# Side-chain replacements in an antibody against a DUF4258 protein

The target is a DUF4258 domain-containing protein from the archaeal family Thermoproteaceae, and the sequence used may be just one domain of it. The site is mostly helical and lies near the amino terminus. The binder is an antibody Fv with heavy and light variable domains, and residues are numbered sequentially along each chain.

Target sequence: MCELTFHAEQRLRLRIYELKSSGVCIDDFEQEIIKAIEHACNGEYVNARNNQRILCMPINKCSNVMVIIIYTPIKYNGKKIKIITVIPTTKDKTIKRYCNYYKS

Starting design: VH: QVQLQQPGAELVKPGASVKMSCKASGYTFTEYYITWVKQRPGQGLEWIGDIYPEDGDTNYNEKFKSKATLTVDTSSSTAYMQLRSLTSEDSAVYYCARIAIGFFRPGDHDAYWGQGTSVTVSS VL: DIVLTQSPVSLAVSLGQRATISCRASESLYLLFFDDLYWYQQKPGQAPKLLIYRASKLASGIPARFSGSGSRTDFTLTIHPVEADDVATYYCQQGIGLPWTFGGGTKLEIK

Modelled complex:
Amino acid sequence: MCELTFHAEQRLRLRIYELKSSGVCIDDFEQEIIKAIEHACNGEYVNARNNQRILCMPINKCSNVMVIIIYTPIKYNGKKIKIITVIPTTKDKTIKRYCNYYKS
Amino acid sequence: QVQLQQPGAELVKPGASVKMSCKASGYTFTEYYITWVKQRPGQGLEWIGDIYPEDGDTNYNEKFKSKATLTVDTSSSTAYMQLRSLTSEDSAVYYCARIAIGFFRPGDHDAYWGQGTSVTVSS
Amino acid sequence: DIVLTQSPVSLAVSLGQRATISCRASESLYLLFFDDLYWYQQKPGQAPKLLIYRASKLASGIPARFSGSGSRTDFTLTIHPVEADDVATYYCQQGIGLPWTFGGGTKLEIK
Repeated sequence: MCELTFHAEQRLRLRIYELKSSGVCIDDFEQEIIKAIEHACNGEYVNARNNQRILCMPINKCSNVMVIIIYTPIKYNGKKIKIITVIPTTKDKTIKRYCNYYKS
Repeated sequence: QVQLQQPGAELVKPGASVKMSCKASGYTFTEYYITWVKQRPGQGLEWIGDIYPEDGDTNYNEKFKSKATLTVDTSSSTAYMQLRSLTSEDSAVYYCARIAIGFFRPGDHDAYWGQGTSVTVSS
Repeated sequence: DIVLTQSPVSLAVSLGQRATISCRASESLYLLFFDDLYWYQQKPGQAPKLLIYRASKLASGIPARFSGSGSRTDFTLTIHPVEADDVATYYCQQGIGLPWTFGGGTKLEIK
């Protein structure tokens, strides 16, 4: 698994906690979020801006949650992709902002 | 080698403001949160908030949102906390800390604390 | 806010014996892979010092006579054997939800 920033790690846990507290089902989030991070680490994306790529993956189980991963591609020998943020969200505005606008 | 340097004491008058510093050294300042904690004499610890120096992103304990403002100066590797409208309730030791407990980072589980700034609010 | 209740408020333990400190959370601290429960030691006039992270993991440089156990809402810090250097106040802290909160503290003294 490629590197996440400390900010990305802390925000991910806080966001999942907030989703759970609001009544969103978080069963199997461990597996689904790890899968999404691995897809981003393999260079998958649905959108790009500046020098960052954006991957959006829906959680397949109990909720209408989109996992949004923003990362920088690292182009040197032996360097891994760097995950800048991971956003699990149910907010339509956020999903539309990152996920639905760009098909290339 | 990681160090957080805080001034030892501040004596201030009620109603005034104070801005205290936390100068970081021995690590890349922009990559770690700076956390601020209050401790009144003989009492427990209260989390005030934190700041991520790379982008200035902050989290505040709601109890302190109207009292404290967290900022950073990345060119000097220094975090600041300003307390406003001081009362006797604000007399306490204020710590800054770099608490780095990663989720995927097995080697980055540490916490470094400043020695604290003792704020005394007196008439 | 998540409330952490420590017990006892204070205890006195003979050198070489076992000290046991409890921390109970008002909701589960488990999320994904671990419990976000931390233990600190604070001596008078000093900053807190991290002892245990993720309920049971020793922080760097901390002696093995400190150990943490428990999960979800019930956590324990154990000191065995107790040494004179262990006279301090001990705090638990949760990191699962904002604001981060601390327990009220447990003062350890030598009997």

All structures and outcomes here are computed rather than measured, so real binding may differ.

Initially the heavy chain covers the target's Phe6, His7, Glu9, Gln10 and Arg11, along with its first few residues and Ile37. The light chain meets target Arg13, Leu14, Ile16, Tyr17, Glu30 and Ile34. Each mutant is built on the running best and compared with it, beginning with the starting design.

## Light E27Q and L32Y

With light E27Q and L32Y, predicted binding is much weaker, and the starting design remains the running best. In CDR-L1, light Glu27 originally hydrogen-bonds to target Tyr17 and lies against it, while light Leu32 touches target Ile16 and Glu30. The mutant cannot be placed reliably on the target. The lost charge or the added bulk could be responsible, and a double replacement cannot separate them.

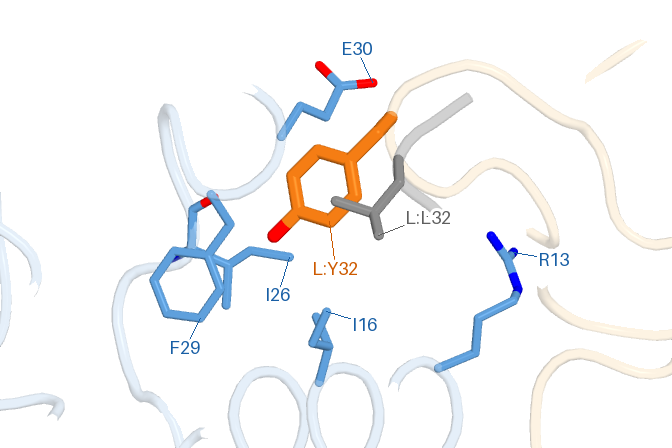
Light L32Y is laid onto the earlier pose near target Arg13, Ile16, Phe29 and Glu30, with the old side chain gray, the new one orange and target residues blue. These views use one predicted model apiece and draw its polar contacts as dashes; the text goes by what most predictions agree on, which may be fewer bonds.

## Heavy Y52F and N59Y

Heavy Y52F and N59Y, both in CDR-H2, leave predicted binding about the same and are not kept. Phenylalanine rests against target His7 as tyrosine does, suggesting that the hydroxyl matters little. Heavy Asn59 only grazes target Arg11, whereas the larger tyrosine reaches target Leu14. Contacts around target Phe6 also shift, with no net benefit.

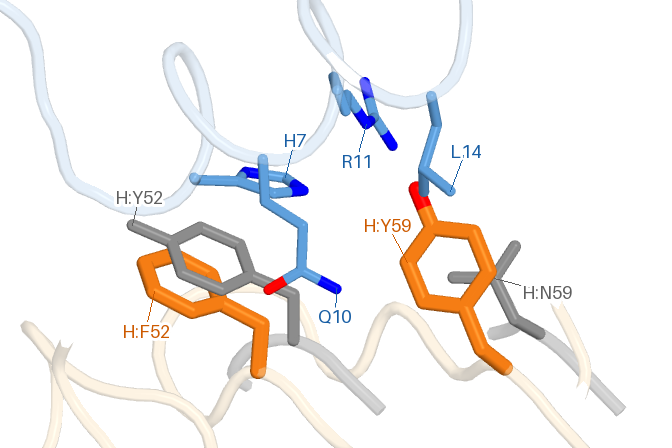
Heavy Y52F and N59Y are shown with target His7, Gln10, Arg11 and Leu14.

## Heavy A100W

Heavy A100W is predicted to be harmless, though no improvement, and is set aside. The alanine in CDR-H3 scarcely reaches target Phe6, while tryptophan lies against both Phe6 and Glu9. Elsewhere, heavy Phe103 gains contact with target Leu12 and Arg13, but heavy Tyr33 leaves Phe6 and light Glu27 stops packing against Tyr17. These gains and losses may cancel.

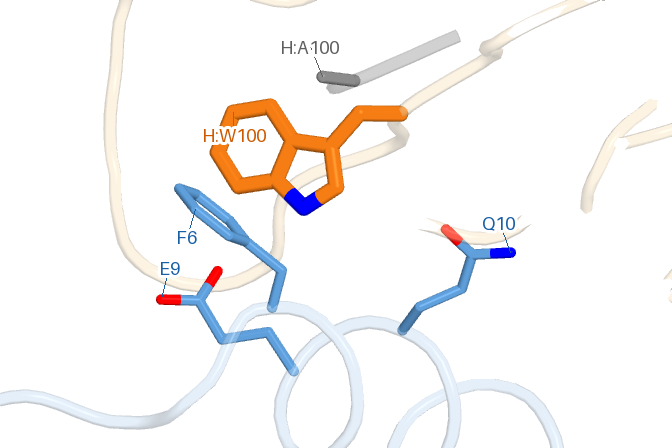
Heavy A100W appears beside target Phe6, Glu9 and Gln10.

## Heavy F104A

Heavy F104A is predicted to be very harmful and is discarded. Heavy Phe104, in CDR-H3, nestles among target Met1, Leu4, Glu9 and Ile37, and its backbone hydrogen-bonds to Glu9. With alanine, no dependable complex emerges. A methyl group cannot fill the space of a phenyl ring, so burial in this largely hydrophobic patch probably anchors the loop.

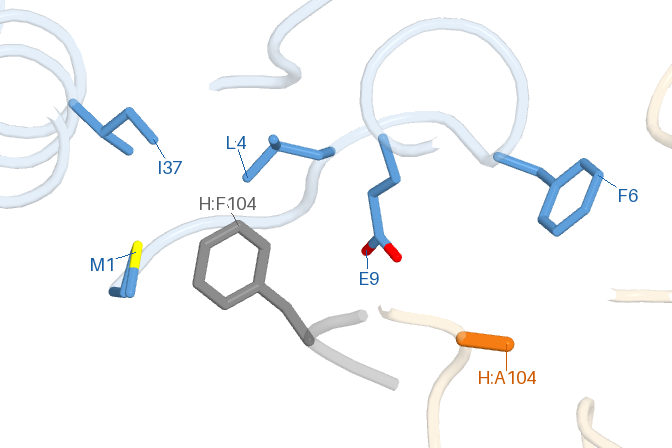
Heavy F104A is laid onto the earlier pose among target Met1, Leu4, Phe6, Glu9 and Ile37.

## Heavy I101W and light L31W

Predicted binding is far weaker with heavy I101W and light L31W, so neither is carried forward. Heavy Ile101, in CDR-H3, only brushes target Phe6. Light Leu31, in CDR-L1, fits against target Arg13, Ile16 and Tyr17, with a backbone hydrogen bond to Arg13. The mutant's position on the target is uncertain. Either tryptophan might crowd its surroundings.

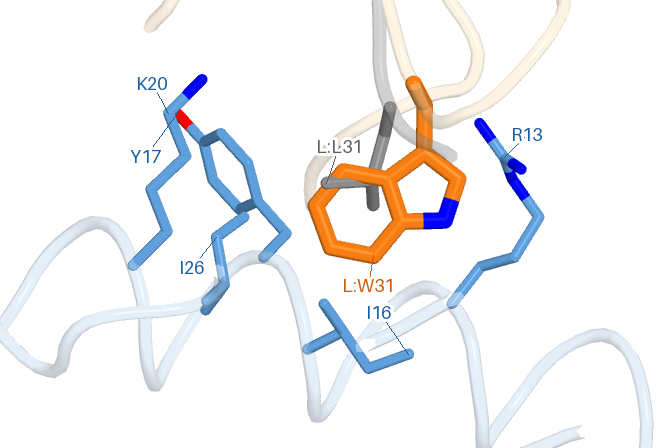
Light L31W is laid onto the earlier pose beside target Arg13, Ile16, Tyr17 and Lys20.

## Heavy I99K and light F33L

Heavy I99K with light F33L makes little difference to predicted binding, and the running best stands. Heavy Ile99 has only a glancing contact with target Phe6, and lysine finds no consistent partner. In CDR-L1, light Phe33 covers target Glu30 and Ile34, while leucine retains only Ile34. A smaller hydrophobic side chain seems adequate here, at least in this pairing.

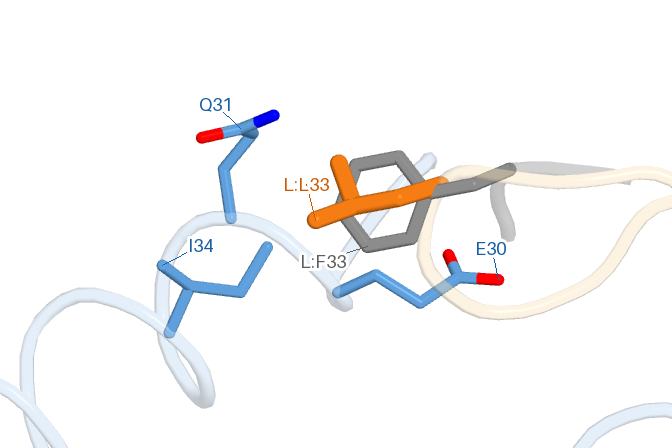
Light F33L is drawn with target Glu30, Gln31 and Ile34.

## Light I96V

Light I96V makes predicted binding stronger, and this mutant becomes the running best. Valine is one carbon smaller than isoleucine, and both sit against target Tyr17 from CDR-L3. Elsewhere, light Tyr30 gains a hydrogen bond to target Glu30, and heavy Tyr33 loses its bond to target His7. The smaller side chain may let the loops settle differently, but the local contact does not explain the gain.

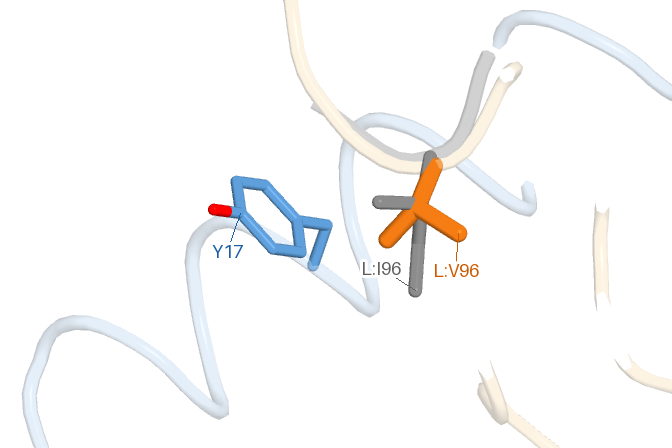
Light I96V is shown next to target Tyr17.

## Light L31F

Light L31F greatly weakens predicted binding and is dropped. Leucine's fit against target Arg13, Ile16 and Tyr17 gives way to a complex with no reliable arrangement. Phenylalanine is also hydrophobic, so the likely problem is shape: a broad, rigid ring may not fit where a branched aliphatic chain does.

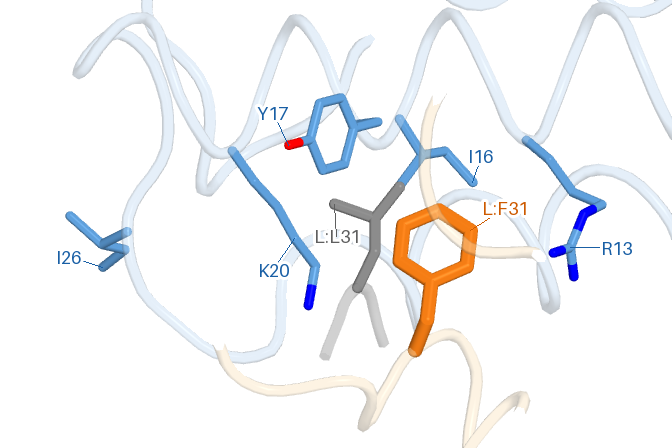
Light L31F appears among target Arg13, Ile16, Tyr17, Lys20 and Ile26.

## Light L31Y

Light L31Y is predicted to be severely harmful, and leucine stays. Again no trustworthy pose replaces the contacts with target Arg13, Ile16 and Tyr17, even though tyrosine offers a hydroxyl for hydrogen bonding. The two single replacements suggest that this position excludes aromatic rings, which also fits the earlier mutant containing L31W.

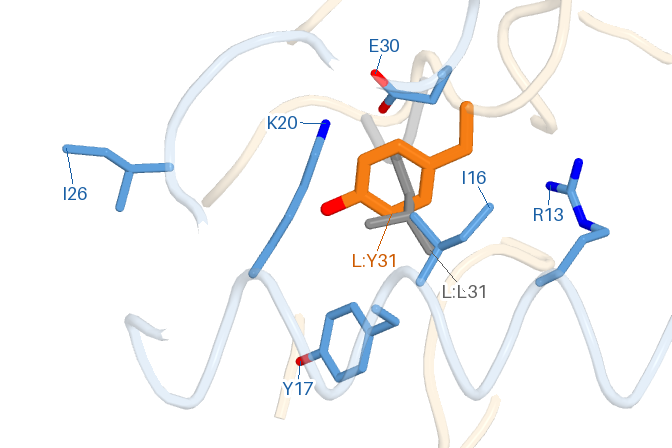
Light L31Y is drawn near target Arg13, Ile16, Tyr17, Lys20 and Glu30.

## Light D36S

With light D36S, predicted binding is much weaker, so the running best is unchanged. Light Asp36, in CDR-L1, forms a salt bridge with target Arg13, which serine reduces to a hydrogen bond. Other hydrogen bonds disappear, including those from light Tyr30 to target Glu30 and from the light Leu32 backbone to Arg13. The charge pair probably helps hold the whole loop against the target.

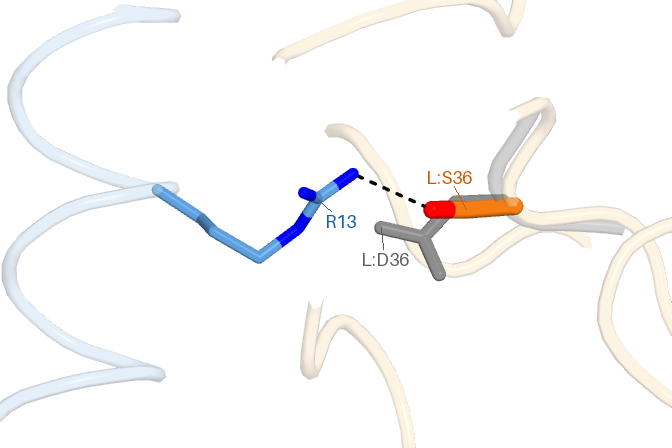
Light D36S is shown with target Arg13.

## Heavy D55L and light Y30E

Heavy D55L and light Y30E are predicted to be neutral together and are not adopted. In CDR-H2, leucine packs against target His7, which the aspartate hardly reaches. Light Tyr30 hydrogen-bonds to target Glu30, whereas glutamate in its place makes a backbone hydrogen bond to target Lys20. Heavy Asn59 gains a bond to target Gln10, while light Leu32 loses its bond to Arg13. The interface seems to trade contacts evenly.

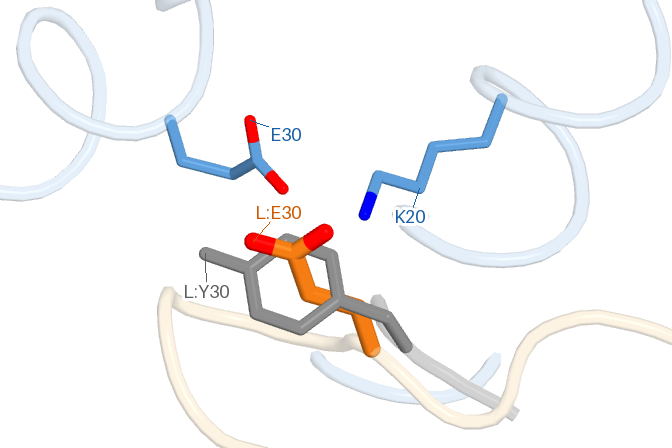
Light Y30E appears with target Lys20 and Glu30.

## Heavy Y33D

Heavy Y33D is predicted to be helpful and joins light I96V in the running best. The CDR-H1 tyrosine lies against target Phe6, His7 and Gln10, by now without a hydrogen bond. Aspartate touches only His7 but hydrogen-bonds to it, while heavy Asp57 gives up its own bond to that residue. A short carboxylate may be a better-placed partner for the histidine, outweighing the lost packing.

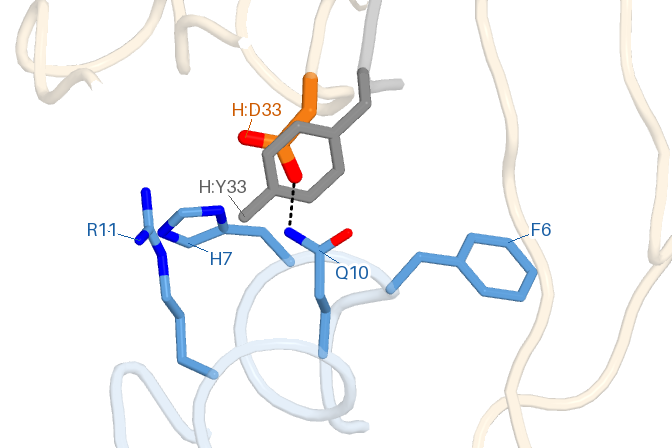
Heavy Y33D is shown beside target Phe6, His7, Gln10 and Arg11.

## Heavy E31R

Predicted binding hardly changes with heavy E31R, which is left behind. The CDR-H1 glutamate only skims target Lys82, and arginine makes no lasting contact. Tolerance of a charge reversal suggests that this position lies outside the working interface.

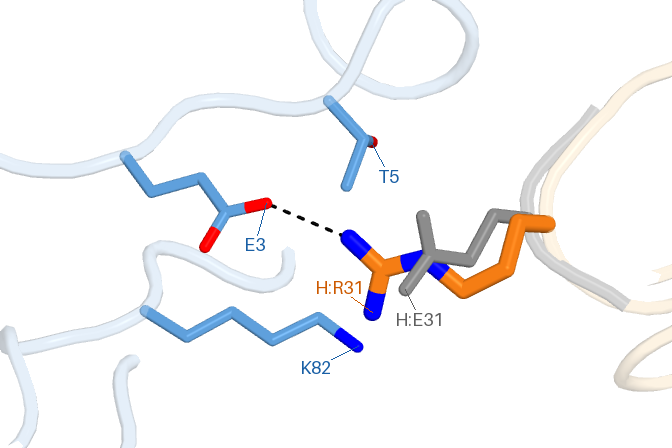
Heavy E31R is drawn with target Glu3, Thr5 and Lys82.

## Heavy R105H

Heavy R105H is predicted to be harmless but brings no gain, so arginine stays. Heavy Arg105, in CDR-H3, forms a salt bridge with target Glu3, lies against Thr5 and Phe6, and hydrogen-bonds to Glu9 through its backbone. Histidine preserves everything except the salt bridge. That charge pair therefore appears dispensable, unlike the one at target Arg13.

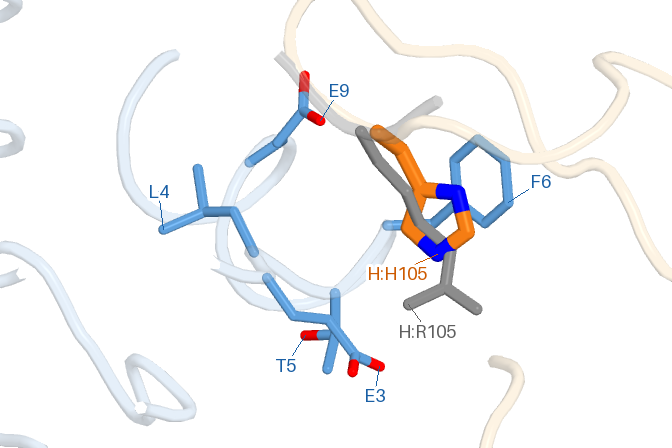
Heavy R105H appears alongside target Glu3, Thr5, Phe6 and Glu9.

## Heavy H109Q and light W100Y

Predicted binding is stronger with heavy H109Q and light W100Y, and both enter the running best. Heavy position 109, in CDR-H3, stays at the fringe of target Phe6. In CDR-L3, light Trp100 rests against target Gln10, whereas tyrosine hydrogen-bonds to it and touches target Leu14. Heavy Asp50 also gains a bond to Gln10, while heavy Arg105 loses its backbone bond to Glu9. Better polar pairing around Gln10 is a plausible cause, but neither replacement is tested alone.

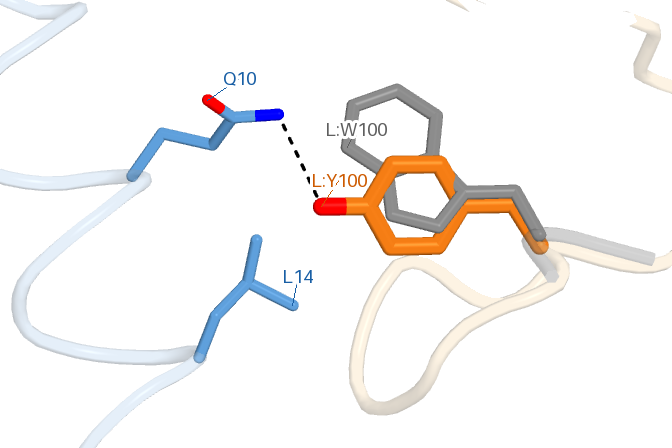
Light W100Y is shown with target Gln10 and Leu14.

## Light L32I

Light L32I leaves predicted binding essentially level and is not retained. Isoleucine keeps leucine's backbone hydrogen bond to target Arg13 and its packing against Ile16 and Glu30, but loses Phe29. Elsewhere, heavy Gln109 comes to rest against target Phe6. Either aliphatic shape seems to serve in this part of CDR-L1.

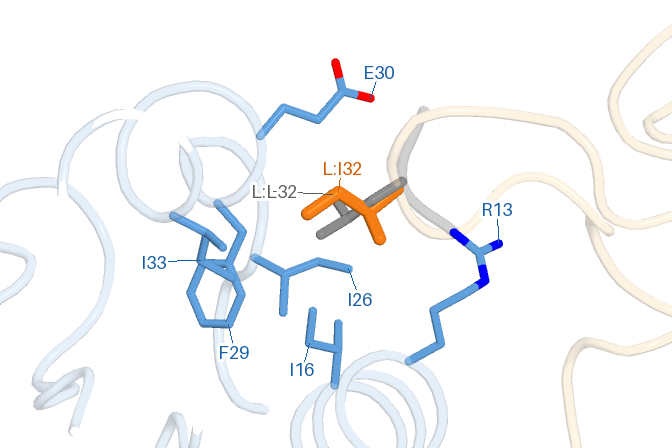
Light L32I is drawn among target Arg13, Ile16, Phe29 and Glu30.

## Heavy D57Q

Heavy D57Q has no clear effect on predicted binding, and the running best holds. Heavy Asp57, in CDR-H2, forms a salt bridge with target Arg11, while neutral glutamine instead hydrogen-bonds to target His7. One polar contact may compensate for the other.

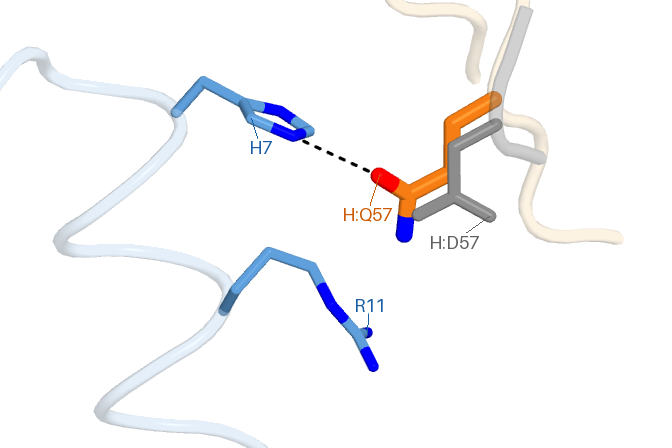
Heavy D57Q appears with target His7 and Arg11.

## The resulting design

The overall best carries heavy Y33D and H109Q with light I96V and W100Y. Its predicted binding is much stronger than the starting design's, and its interface is modelled with confidence.

Final design: VH: QVQLQQPGAELVKPGASVKMSCKASGYTFTEYDITWVKQRPGQGLEWIGDIYPEDGDTNYNEKFKSKATLTVDTSSSTAYMQLRSLTSEDSAVYYCARIAIGFFRPGDQDAYWGQGTSVTVSS VL: DIVLTQSPVSLAVSLGQRATISCRASESLYLLFFDDLYWYQQKPGQAPKLLIYRASKLASGIPARFSGSGSRTDFTLTIHPVEADDVATYYCQQGVGLPYTFGGGTKLEIK

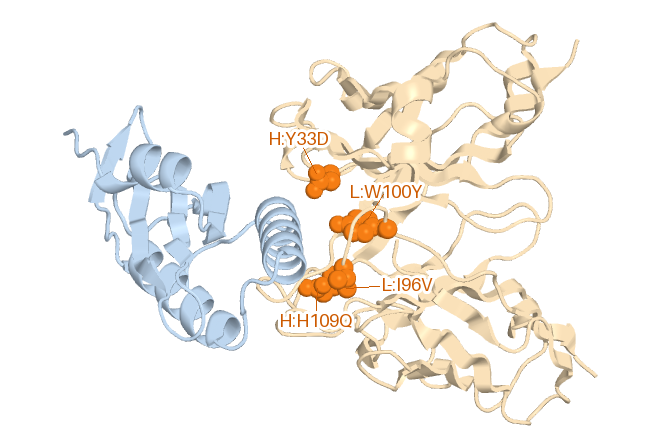
The whole final complex shows the target in pale blue and the binder in pale orange, with side chains that differ from the start as orange spheres.

## What this target wants from a binder

The predictions favor a large hydrophobic ring at heavy 104, against target Met1, Leu4 and Ile37. They also favor leucine at light 31, against target Arg13, Ile16 and Tyr17, and a carboxylate at light 36 to pair with Arg13. These positions appear to carry the interface.

Around them, the predictions prefer aspartate at heavy 33 for target His7 and valine at light 96 beside target Tyr17. Tyrosine at light 100, facing target Gln10, is favored in combination with glutamine at heavy 109. Leucine or isoleucine suits light 32, and the salt bridges to target Glu3 and Arg11 look replaceable.

The predictions argue against shrinking heavy Phe104 to alanine, putting an aromatic ring at light 31, removing the charge at light 36, or combining light E27Q with L32Y. Extra bulk at heavy 100 is tolerated but adds no predicted strength, so fit and polar pairing appear to matter more than size.